# A helical minibinder against a Capnocytophaga DUF1016 domain

The target was a DUF1016 N-terminal domain-containing protein from Capnocytophaga, possibly a single domain of it: MKKDTKPLNKNLLSELSVLIENGQQQIVYYANSTLTLVFWQVGKRINEDVLNNERATYGKRIVPMIANELESKYGRNFTEKNIRRMMQFAEVFPDFQIVVPLSRQLSSSSIW

The starting binder had 79 residues: GIEEKKAEIAAKEKEITANEKATNKKFKYVEDNWDKLSMKEKKKGATARMPAMGELNKLLVQLEVLQIKLAIAELAAAS

The two are predicted to dock like this:
Amino acid sequence: MKKDTKPLNKNLLSELSVLIENGQQQIVYYANSTLTLVFWQVGKRINEDVLNNERATYGKRIVPMIANELESKYGRNFTEKNIRRMMQFAEVFPDFQIVVPLSRQLSSSSIW
Amino acid sequence: GIEEKKAEIAAKEKEITANEKATNKKFKYVEDNWDKLSMKEKKKGATARMPAMGELNKLLVQLEVLQIKLAIAELAAAS
């Protein structure tokens, strides 16, 4: 009796890989404006927390702590440097109504 | 093959590190001097940095895709 030792079909695995890659590339393409909005919202919320605290040293401690947690959970987008960049972006563009169209412009006009 | 995919991952990781270094270098003046900048300068710097952060995210997603493809190839080789 023949033992059935048929290996996984490499054409199938190749086709699955292409489908996954194409899907993830589409996610990246459409996510750029959403990601800009997420970064803005993160920065704005941290800025509000810092502003509402009466202690002068609060911001110095809380930003590194937030970055440690977010980088650990969500990866290298959320280093302390990037968190501070998000805070600065929200500082200079505080109005959501302005940021929504700006996020679309940044996502489409930065494509070379 | 598996070794080719591992090489692609290593190259992508180097690309991510290079992107982070280039971003830090490009915006060092803005970041070192933020409190001294005019509002016009702050808006220009903050706006210019957002595409760079988007590029980092693109590279990180690409790395994740490569890691999934390696895992698939390793599964095929083990069967």

The site was largely helical. The target's Leu35, Phe39, Phe89, Val92, Phe93 and Leu106 offered nonpolar surface, accompanied by the charges of Arg76, Lys81, Arg85 and Glu91. The binder's first helix met mostly polar residues, while its second lay across the nonpolar ones.

All structures here were modeled, so every effect on binding is a prediction rather than a measurement. Each mutant was built on, and compared with, the baseline, meaning the best design so far.

## K42W

The swap K42W was strongly disfavored by the calculation. The binder's Lys42 had formed a salt bridge with target Glu91 and rested against Val92. The mutant could not be placed reliably, so its contacts are unknown, but a bulky, neutral indole may be a poor substitute for a slender cation here.

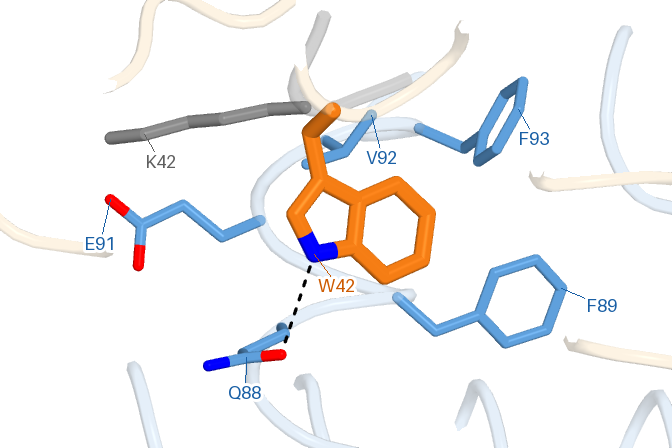
K42W near target Glu91 and Val92, with the old side chain gray, the new one orange and target residues blue. These views use one predicted model apiece and draw its polar contacts as dashes; the text goes by what most predictions agree on, which may be fewer bonds.

## T17Y, N24Y and K58L

With T17Y, N24Y and K58L, predicted affinity fell. The binder's Asn24 had hydrogen-bonded to target Arg85 and lain against Lys81, whereas tyrosine only grazed Lys81. Tyr17 found no lasting partner, and Leu58 loosened the contact with target Val28. The missing hydrogen bond is a plausible cause, though no swap was isolated.

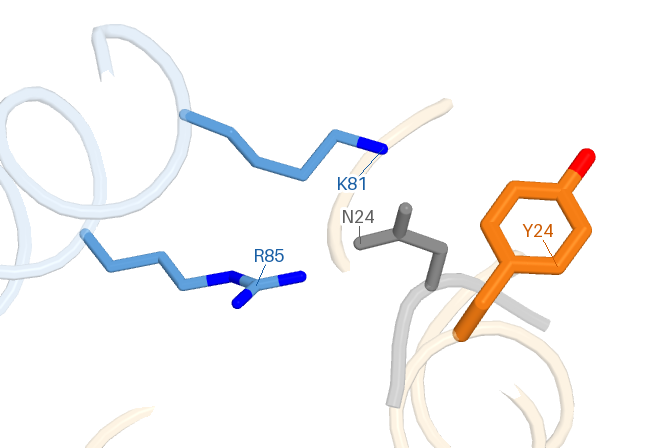
N24Y beside target Lys81 and Arg85.

## T47I

T47I left predicted affinity about where it was. The binder's threonine had only brushed target Phe93 and Leu106. Isoleucine settled against Phe93, a reasonable nonpolar pairing that brought no evident benefit.

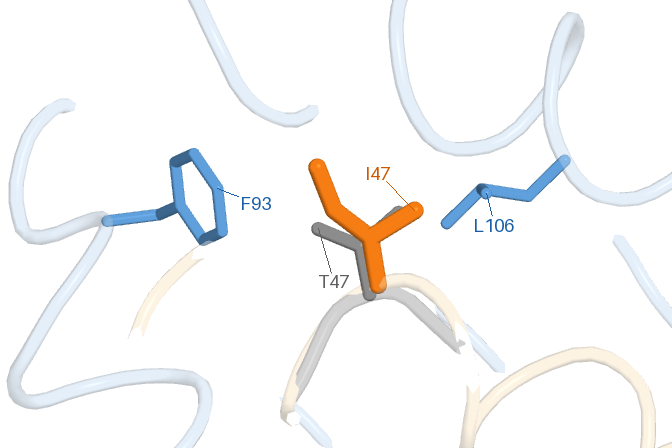
T47I beside target Phe93 and Leu106.

## W34S

A large predicted loss followed W34S. The binder's Trp34 had covered target Gln88, Glu91 and Val92 and hydrogen-bonded to Glu91. Serine held none of these. Binder Lys42 also lost its salt bridge, and Met50 left target Thr36 and Phe39, suggesting that the large ring helped seat the binder as a whole.

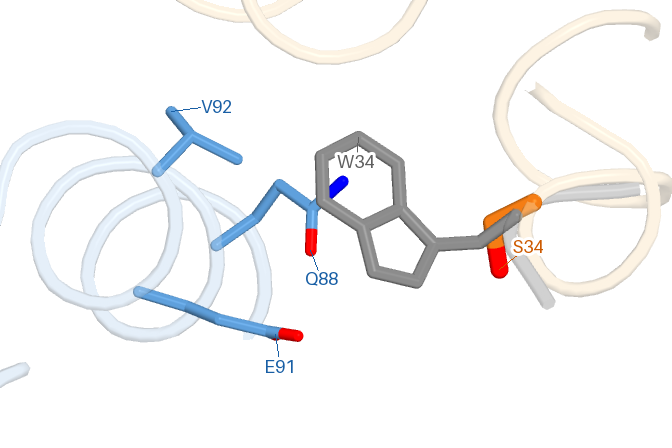
W34S beside target Gln88, Glu91 and Val92.

## G54L

G54L scored above the starting design and became the baseline. Lacking a side chain, the binder's Gly54 had scarcely reached target Asn32. Leucine packed against both Asn32 and Leu35. It probably filled vacant space with nonpolar surface, and it also favors a helix more than glycine does.

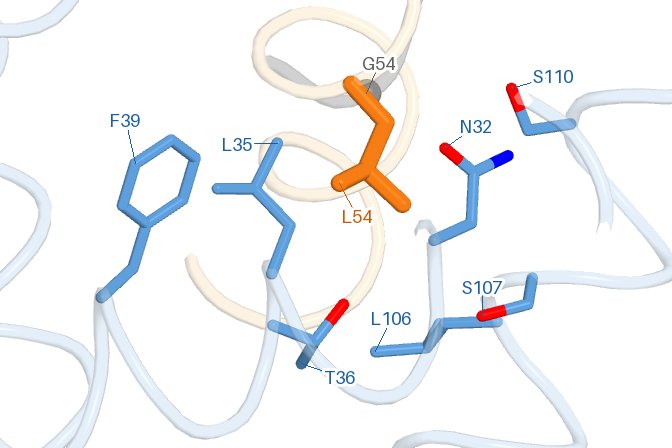
G54L among target Asn32, Leu35, Thr36 and Leu106.

## A46W, T47Y and R49N

The mutant combining A46W, T47Y and R49N ranked far worse. The binder's Ala46 had sat against target Phe89, and tryptophan spread onto Arg85, Gln88, Val92 and Phe93 too. Tyr47 reached target Leu102 and hydrogen-bonded to Gln105, while Asn49 gave up arginine's hydrogen bond to target Gln88.

Meanwhile, binder Met50 lost target Thr36 and Phe39, and binder Lys43 lost Phe93. The new rings may have displaced established packing, although their effect cannot be separated from that of R49N.

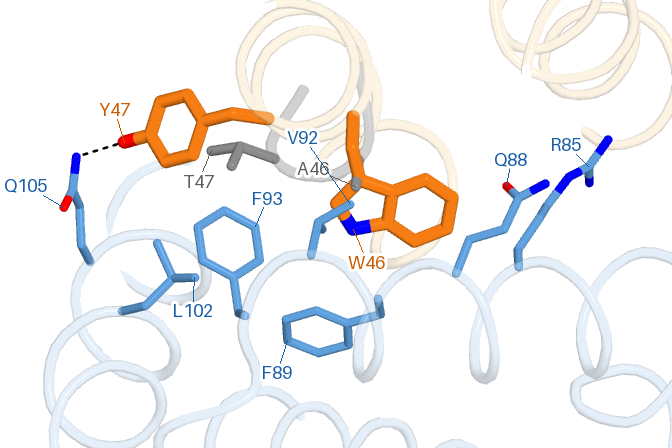
A46W and T47Y near target Phe89, Val92, Phe93, Leu102 and Gln105.

## M53L

M53L made no appreciable difference to the ranking. The binder's methionine had touched target Phe39, Asn82, Arg85 and Met86. The shorter, branched leucine retained Phe39 and Arg85, which was apparently enough.

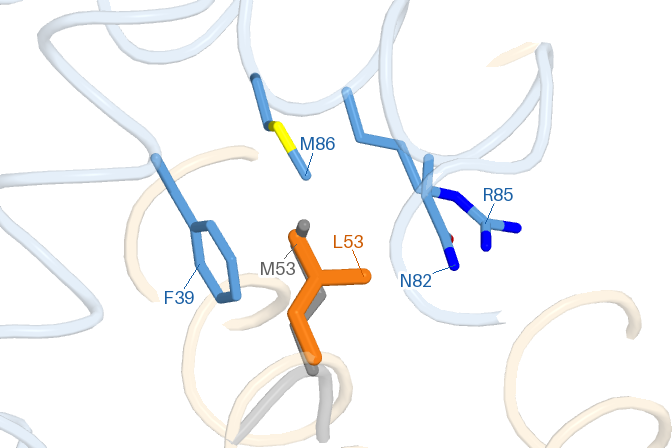
M53L beside target Phe39, Asn82, Arg85 and Met86.

## I16Y, T47I and N57Q

Together, I16Y, T47I and N57Q scored below the baseline. The binder's Tyr16 stayed against target Arg76, Ile47 met Phe93, and Gln57 preserved asparagine's contact with Leu35 and hydrogen bond to Asn77. Elsewhere, binder Glu13 replaced Glu20 as the partner of target Arg76, and binder Met53 lost Asn82. T47I had been neutral earlier, casting suspicion on the other swaps, but the contacts gave no clear explanation.

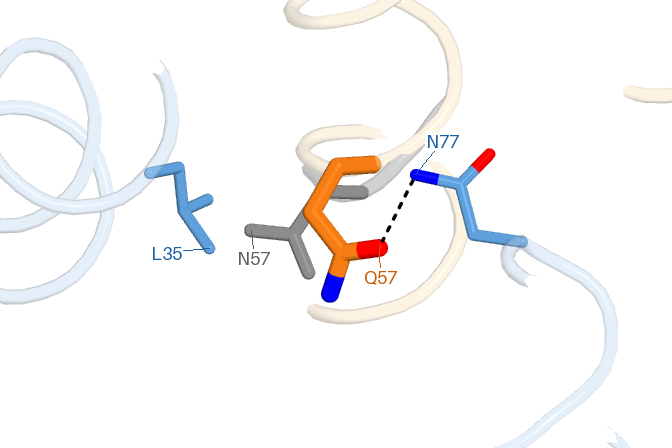
N57Q beside target Leu35 and Asn77.

## E31Q, V61M and V65E

Predicted affinity held steady with E31Q, V61M and V65E. Neutral Gln31 gave up the binder's salt bridge to target Arg85, and Met61 and Glu65 lost the valines' contacts with target Val28 and Gln24. Binder Asn57 and Leu60 gained packing against target Asn77. Either this compensated, or the lost contacts had contributed little.

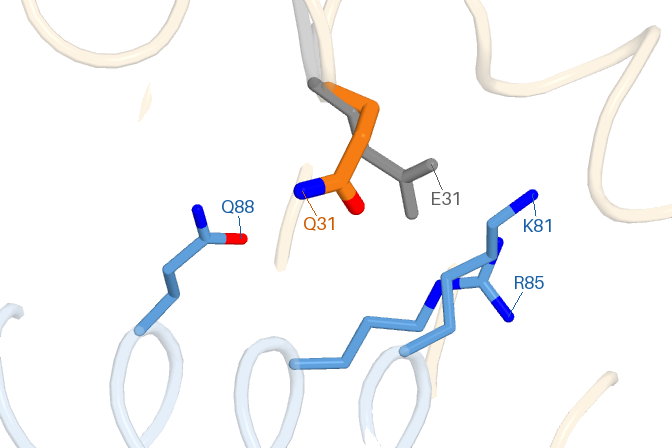
E31Q near target Lys81, Arg85 and Gln88.

## K58Q

K58Q ranked level with the baseline, which stayed in place. The binder's lysine had leaned on target Val28, whereas glutamine lay against Trp112. Lysine had no salt bridge to lose, which may explain why its charge was dispensable.

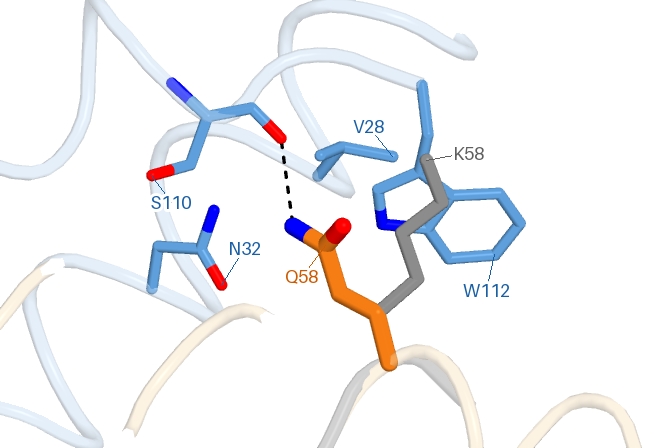
K58Q near target Val28, Asn32, Ser110 and Trp112.

## P51Q, K58Q and I68N

The calculation favored P51Q, K58Q and I68N together, and these joined G54L in the baseline. The binder's Pro51 had packed against target Leu106 and Ser110, which glutamine only skimmed. Gln58 lightly touched target Val28, Asn32 and Ser110, and position 68 made no persistent contact before or after.

Thus the contacts did not explain the predicted gain. Removing a proline may have relieved strain in the second helix, but P51Q was not tested alone.

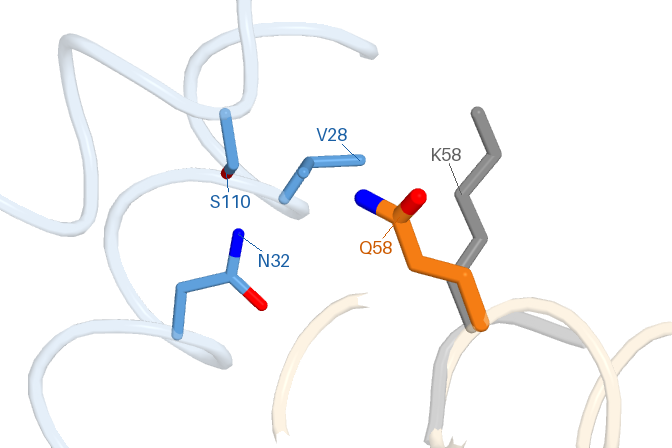
K58Q near target Val28, Asn32 and Ser110.

## Q51K

Q51K produced neither a predicted gain nor a loss. Like glutamine, the binder's new lysine only skimmed the target around Leu106 and Ser109, and its charge found no partner.

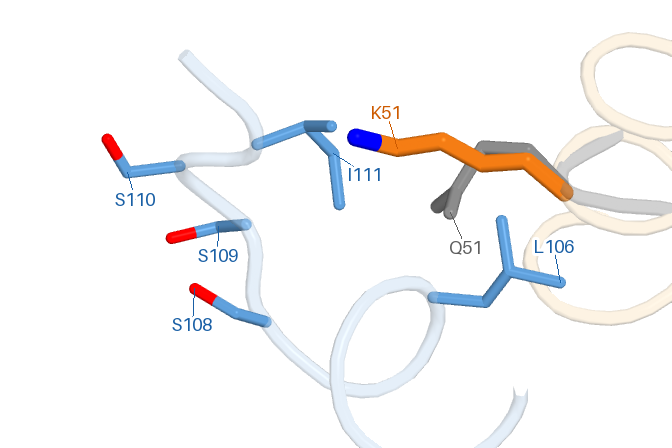
Q51K near target Leu106, Ser108 and Ser109.

## Q51M

The calculation was indifferent to Q51M. Methionine sat more firmly on target Leu106 than glutamine had, and binder Thr47 gained contact with target Phe93 and Leu102. Neutral polar, charged and nonpolar residues thus fared alike at position 51, consistent with a helical role mattering more than side-chain contacts.

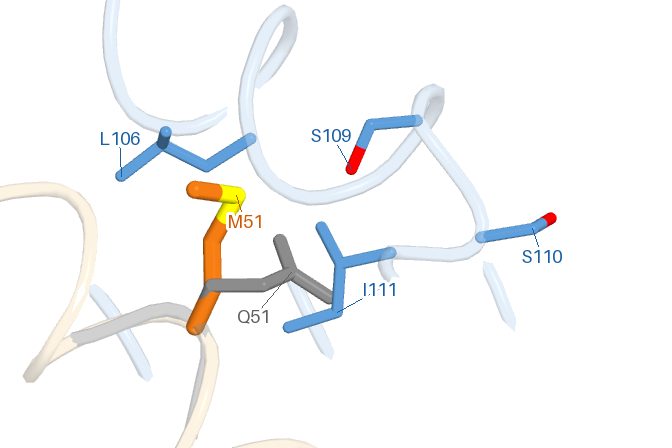
Q51M near target Leu106, Ser109 and Ser110.

## E20D, A46V and L54R

Predicted affinity fell sharply with E20D, A46V and L54R. The binder's shorter Asp20 lost target Arg76, which paired with binder Glu13 instead. Val46 extended beyond target Phe89 to Gln88, Val92 and Phe93. Arg54 left target Leu35 and hydrogen-bonded to Thr36, Ser107 and the backbone of Leu106.

Binder Trp34 and Lys42 both lost their polar links to target Glu91, and binder Met39 left Val92. Crowding at position 46 or a charge in leucine's nonpolar niche could have been responsible.

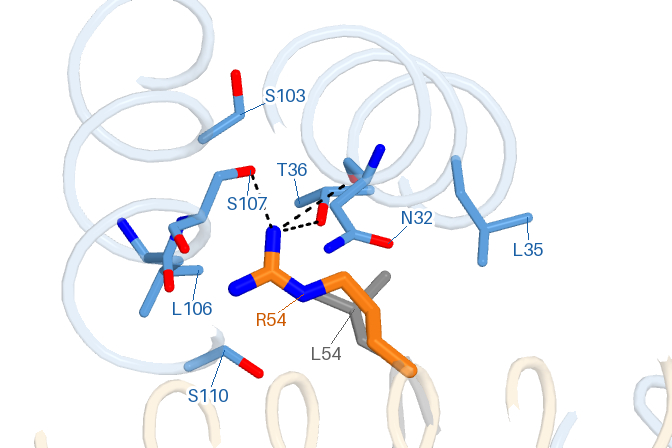
L54R among target Asn32, Leu35, Thr36, Leu106 and Ser107.

## M50F

M50F was disfavored by the calculation. The binder's Met50 had nestled among target Thr36, Phe39, Phe89 and Leu106. Phenylalanine kept these neighbors and added Trp40 and Met86, but binder Lys42 lost its salt bridge to Glu91. The rigid ring may have shifted the binder where flexible methionine could adapt.

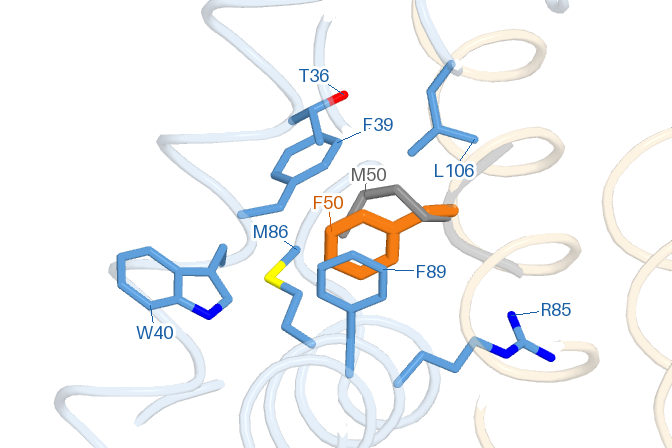
M50F among target Thr36, Phe39, Trp40, Met86, Phe89 and Leu106.

## R49A, A52G and N68L

The mutant carrying R49A, A52G and N68L ranked worse. The binder's Arg49 had stood close to the like charge of target Arg85 while hydrogen-bonding to Gln88. Alanine still touched Arg85, removing both the possible repulsion and the hydrogen bond. Position 52 remained out of contact, Leu68 grazed target Ile20, and binder Lys42 lost Glu91. The missing hydrogen bond or a helix loosened by glycine might account for the result.

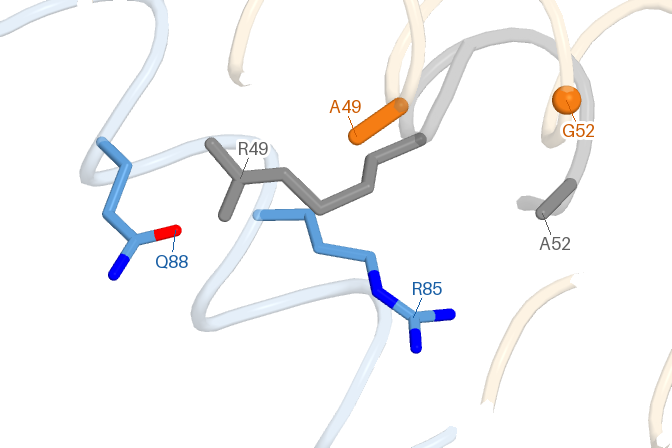
R49A and A52G, with target Arg85 and Gln88.

## Q58L

Q58L scored on a par with the baseline. The binder's glutamine had made only glancing contacts with target Val28, Asn32 and Ser110, and leucine held none. Position 58 appeared to contribute little to recognition.

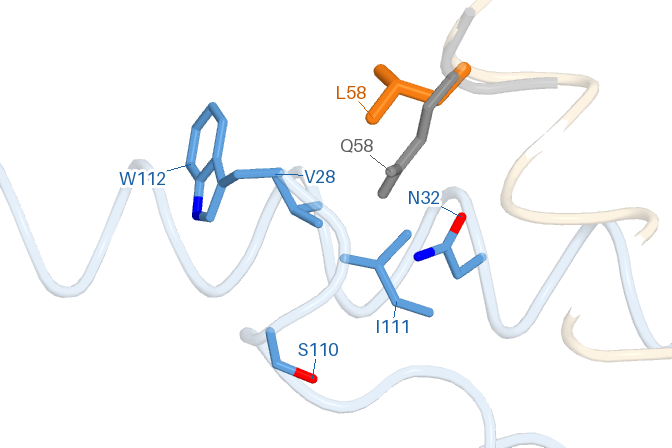
Q58L near target Val28, Asn32 and Ser110.

## E20Y

With E20Y, predicted affinity was essentially unchanged. Tyrosine exchanged the binder's salt bridge to target Arg76 for packing and a hydrogen bond with Thr79. Binder Glu13 took over Arg76, perhaps compensating, and the hydrogen bond to target Asn77 passed from binder Asn57 to the backbone of Met53. Binder Lys42 lost Glu91 here too, so that salt bridge was not indispensable by itself.

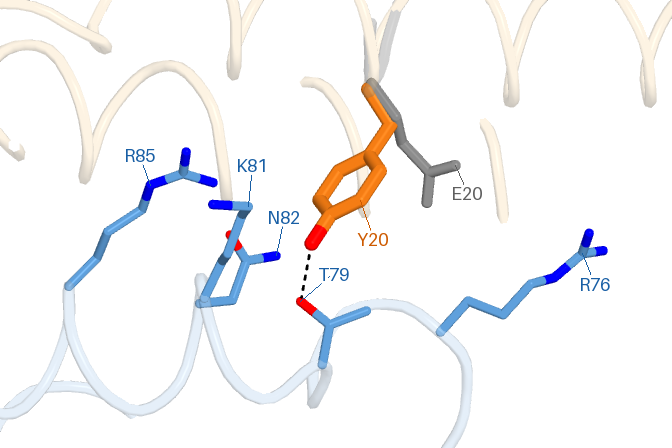
E20Y near target Arg76 and Thr79.

## E31K, K42F and A46V

E31K, K42F and A46V together brought a large predicted loss. The model yielded no dependable binding arrangement, so explanations remain tentative. The binder's Lys31 put a positive charge where glutamate had paired with target Arg85, Phe42 could not form a salt bridge with Glu91, and Val46 added bulk facing Phe89.

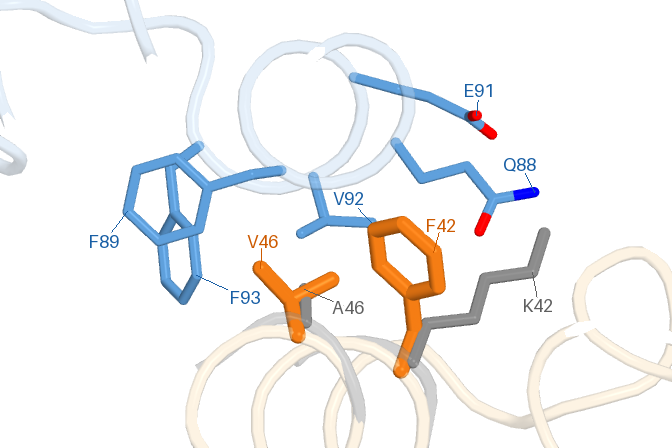
A46V and K42F, laid onto the earlier design's pose, near target Phe89, Glu91 and Val92.

## The final design

The best design carried G54L, P51Q, K58Q and I68N. It ranked far better than the start, and its interface was modeled with confidence.

Its sequence was: GIEEKKAEIAAKEKEITANEKATNKKFKYVEDNWDKLSMKEKKKGATARMQAMLELNQLLVQLEVLQNKLAIAELAAAS

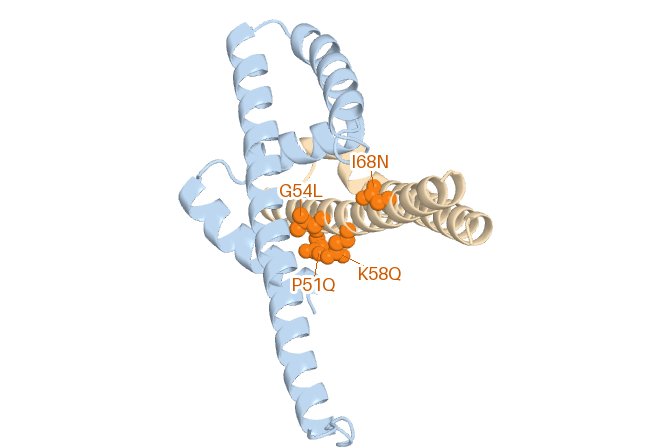
The whole final complex, with the target pale blue, the binder pale orange and side chains that differ from the start as orange spheres.

## What the target wants

The predictions favored a nonpolar center of closely matched size. On the binder, that meant flexible Met50 against target Phe39, Phe89 and Leu106, methionine or leucine at 53, and Leu54 against target Asn32 and Leu35. Beside it, they favored the large ring of Trp34 and the slender, charged Lys42, both engaging target Glu91 and Val92. Serine at 34, tryptophan at 42 and phenylalanine at 50 were each disfavored alone.

Evidence from combined swaps was less certain. It supported keeping binder Ala46 small, retaining Asn24 and Arg49 as hydrogen-bond partners for target Arg85 and Gln88, and avoiding positive charges at 31 and 54. Target Arg76 could pair with either binder Glu20 or Glu13. Binder positions 47, 51 and 58 tolerated varied side chains, though proline at 51 may be best avoided. Overall, the calculation favored filling vacant space, while extra contacts that came with disrupted packing brought no predicted gain.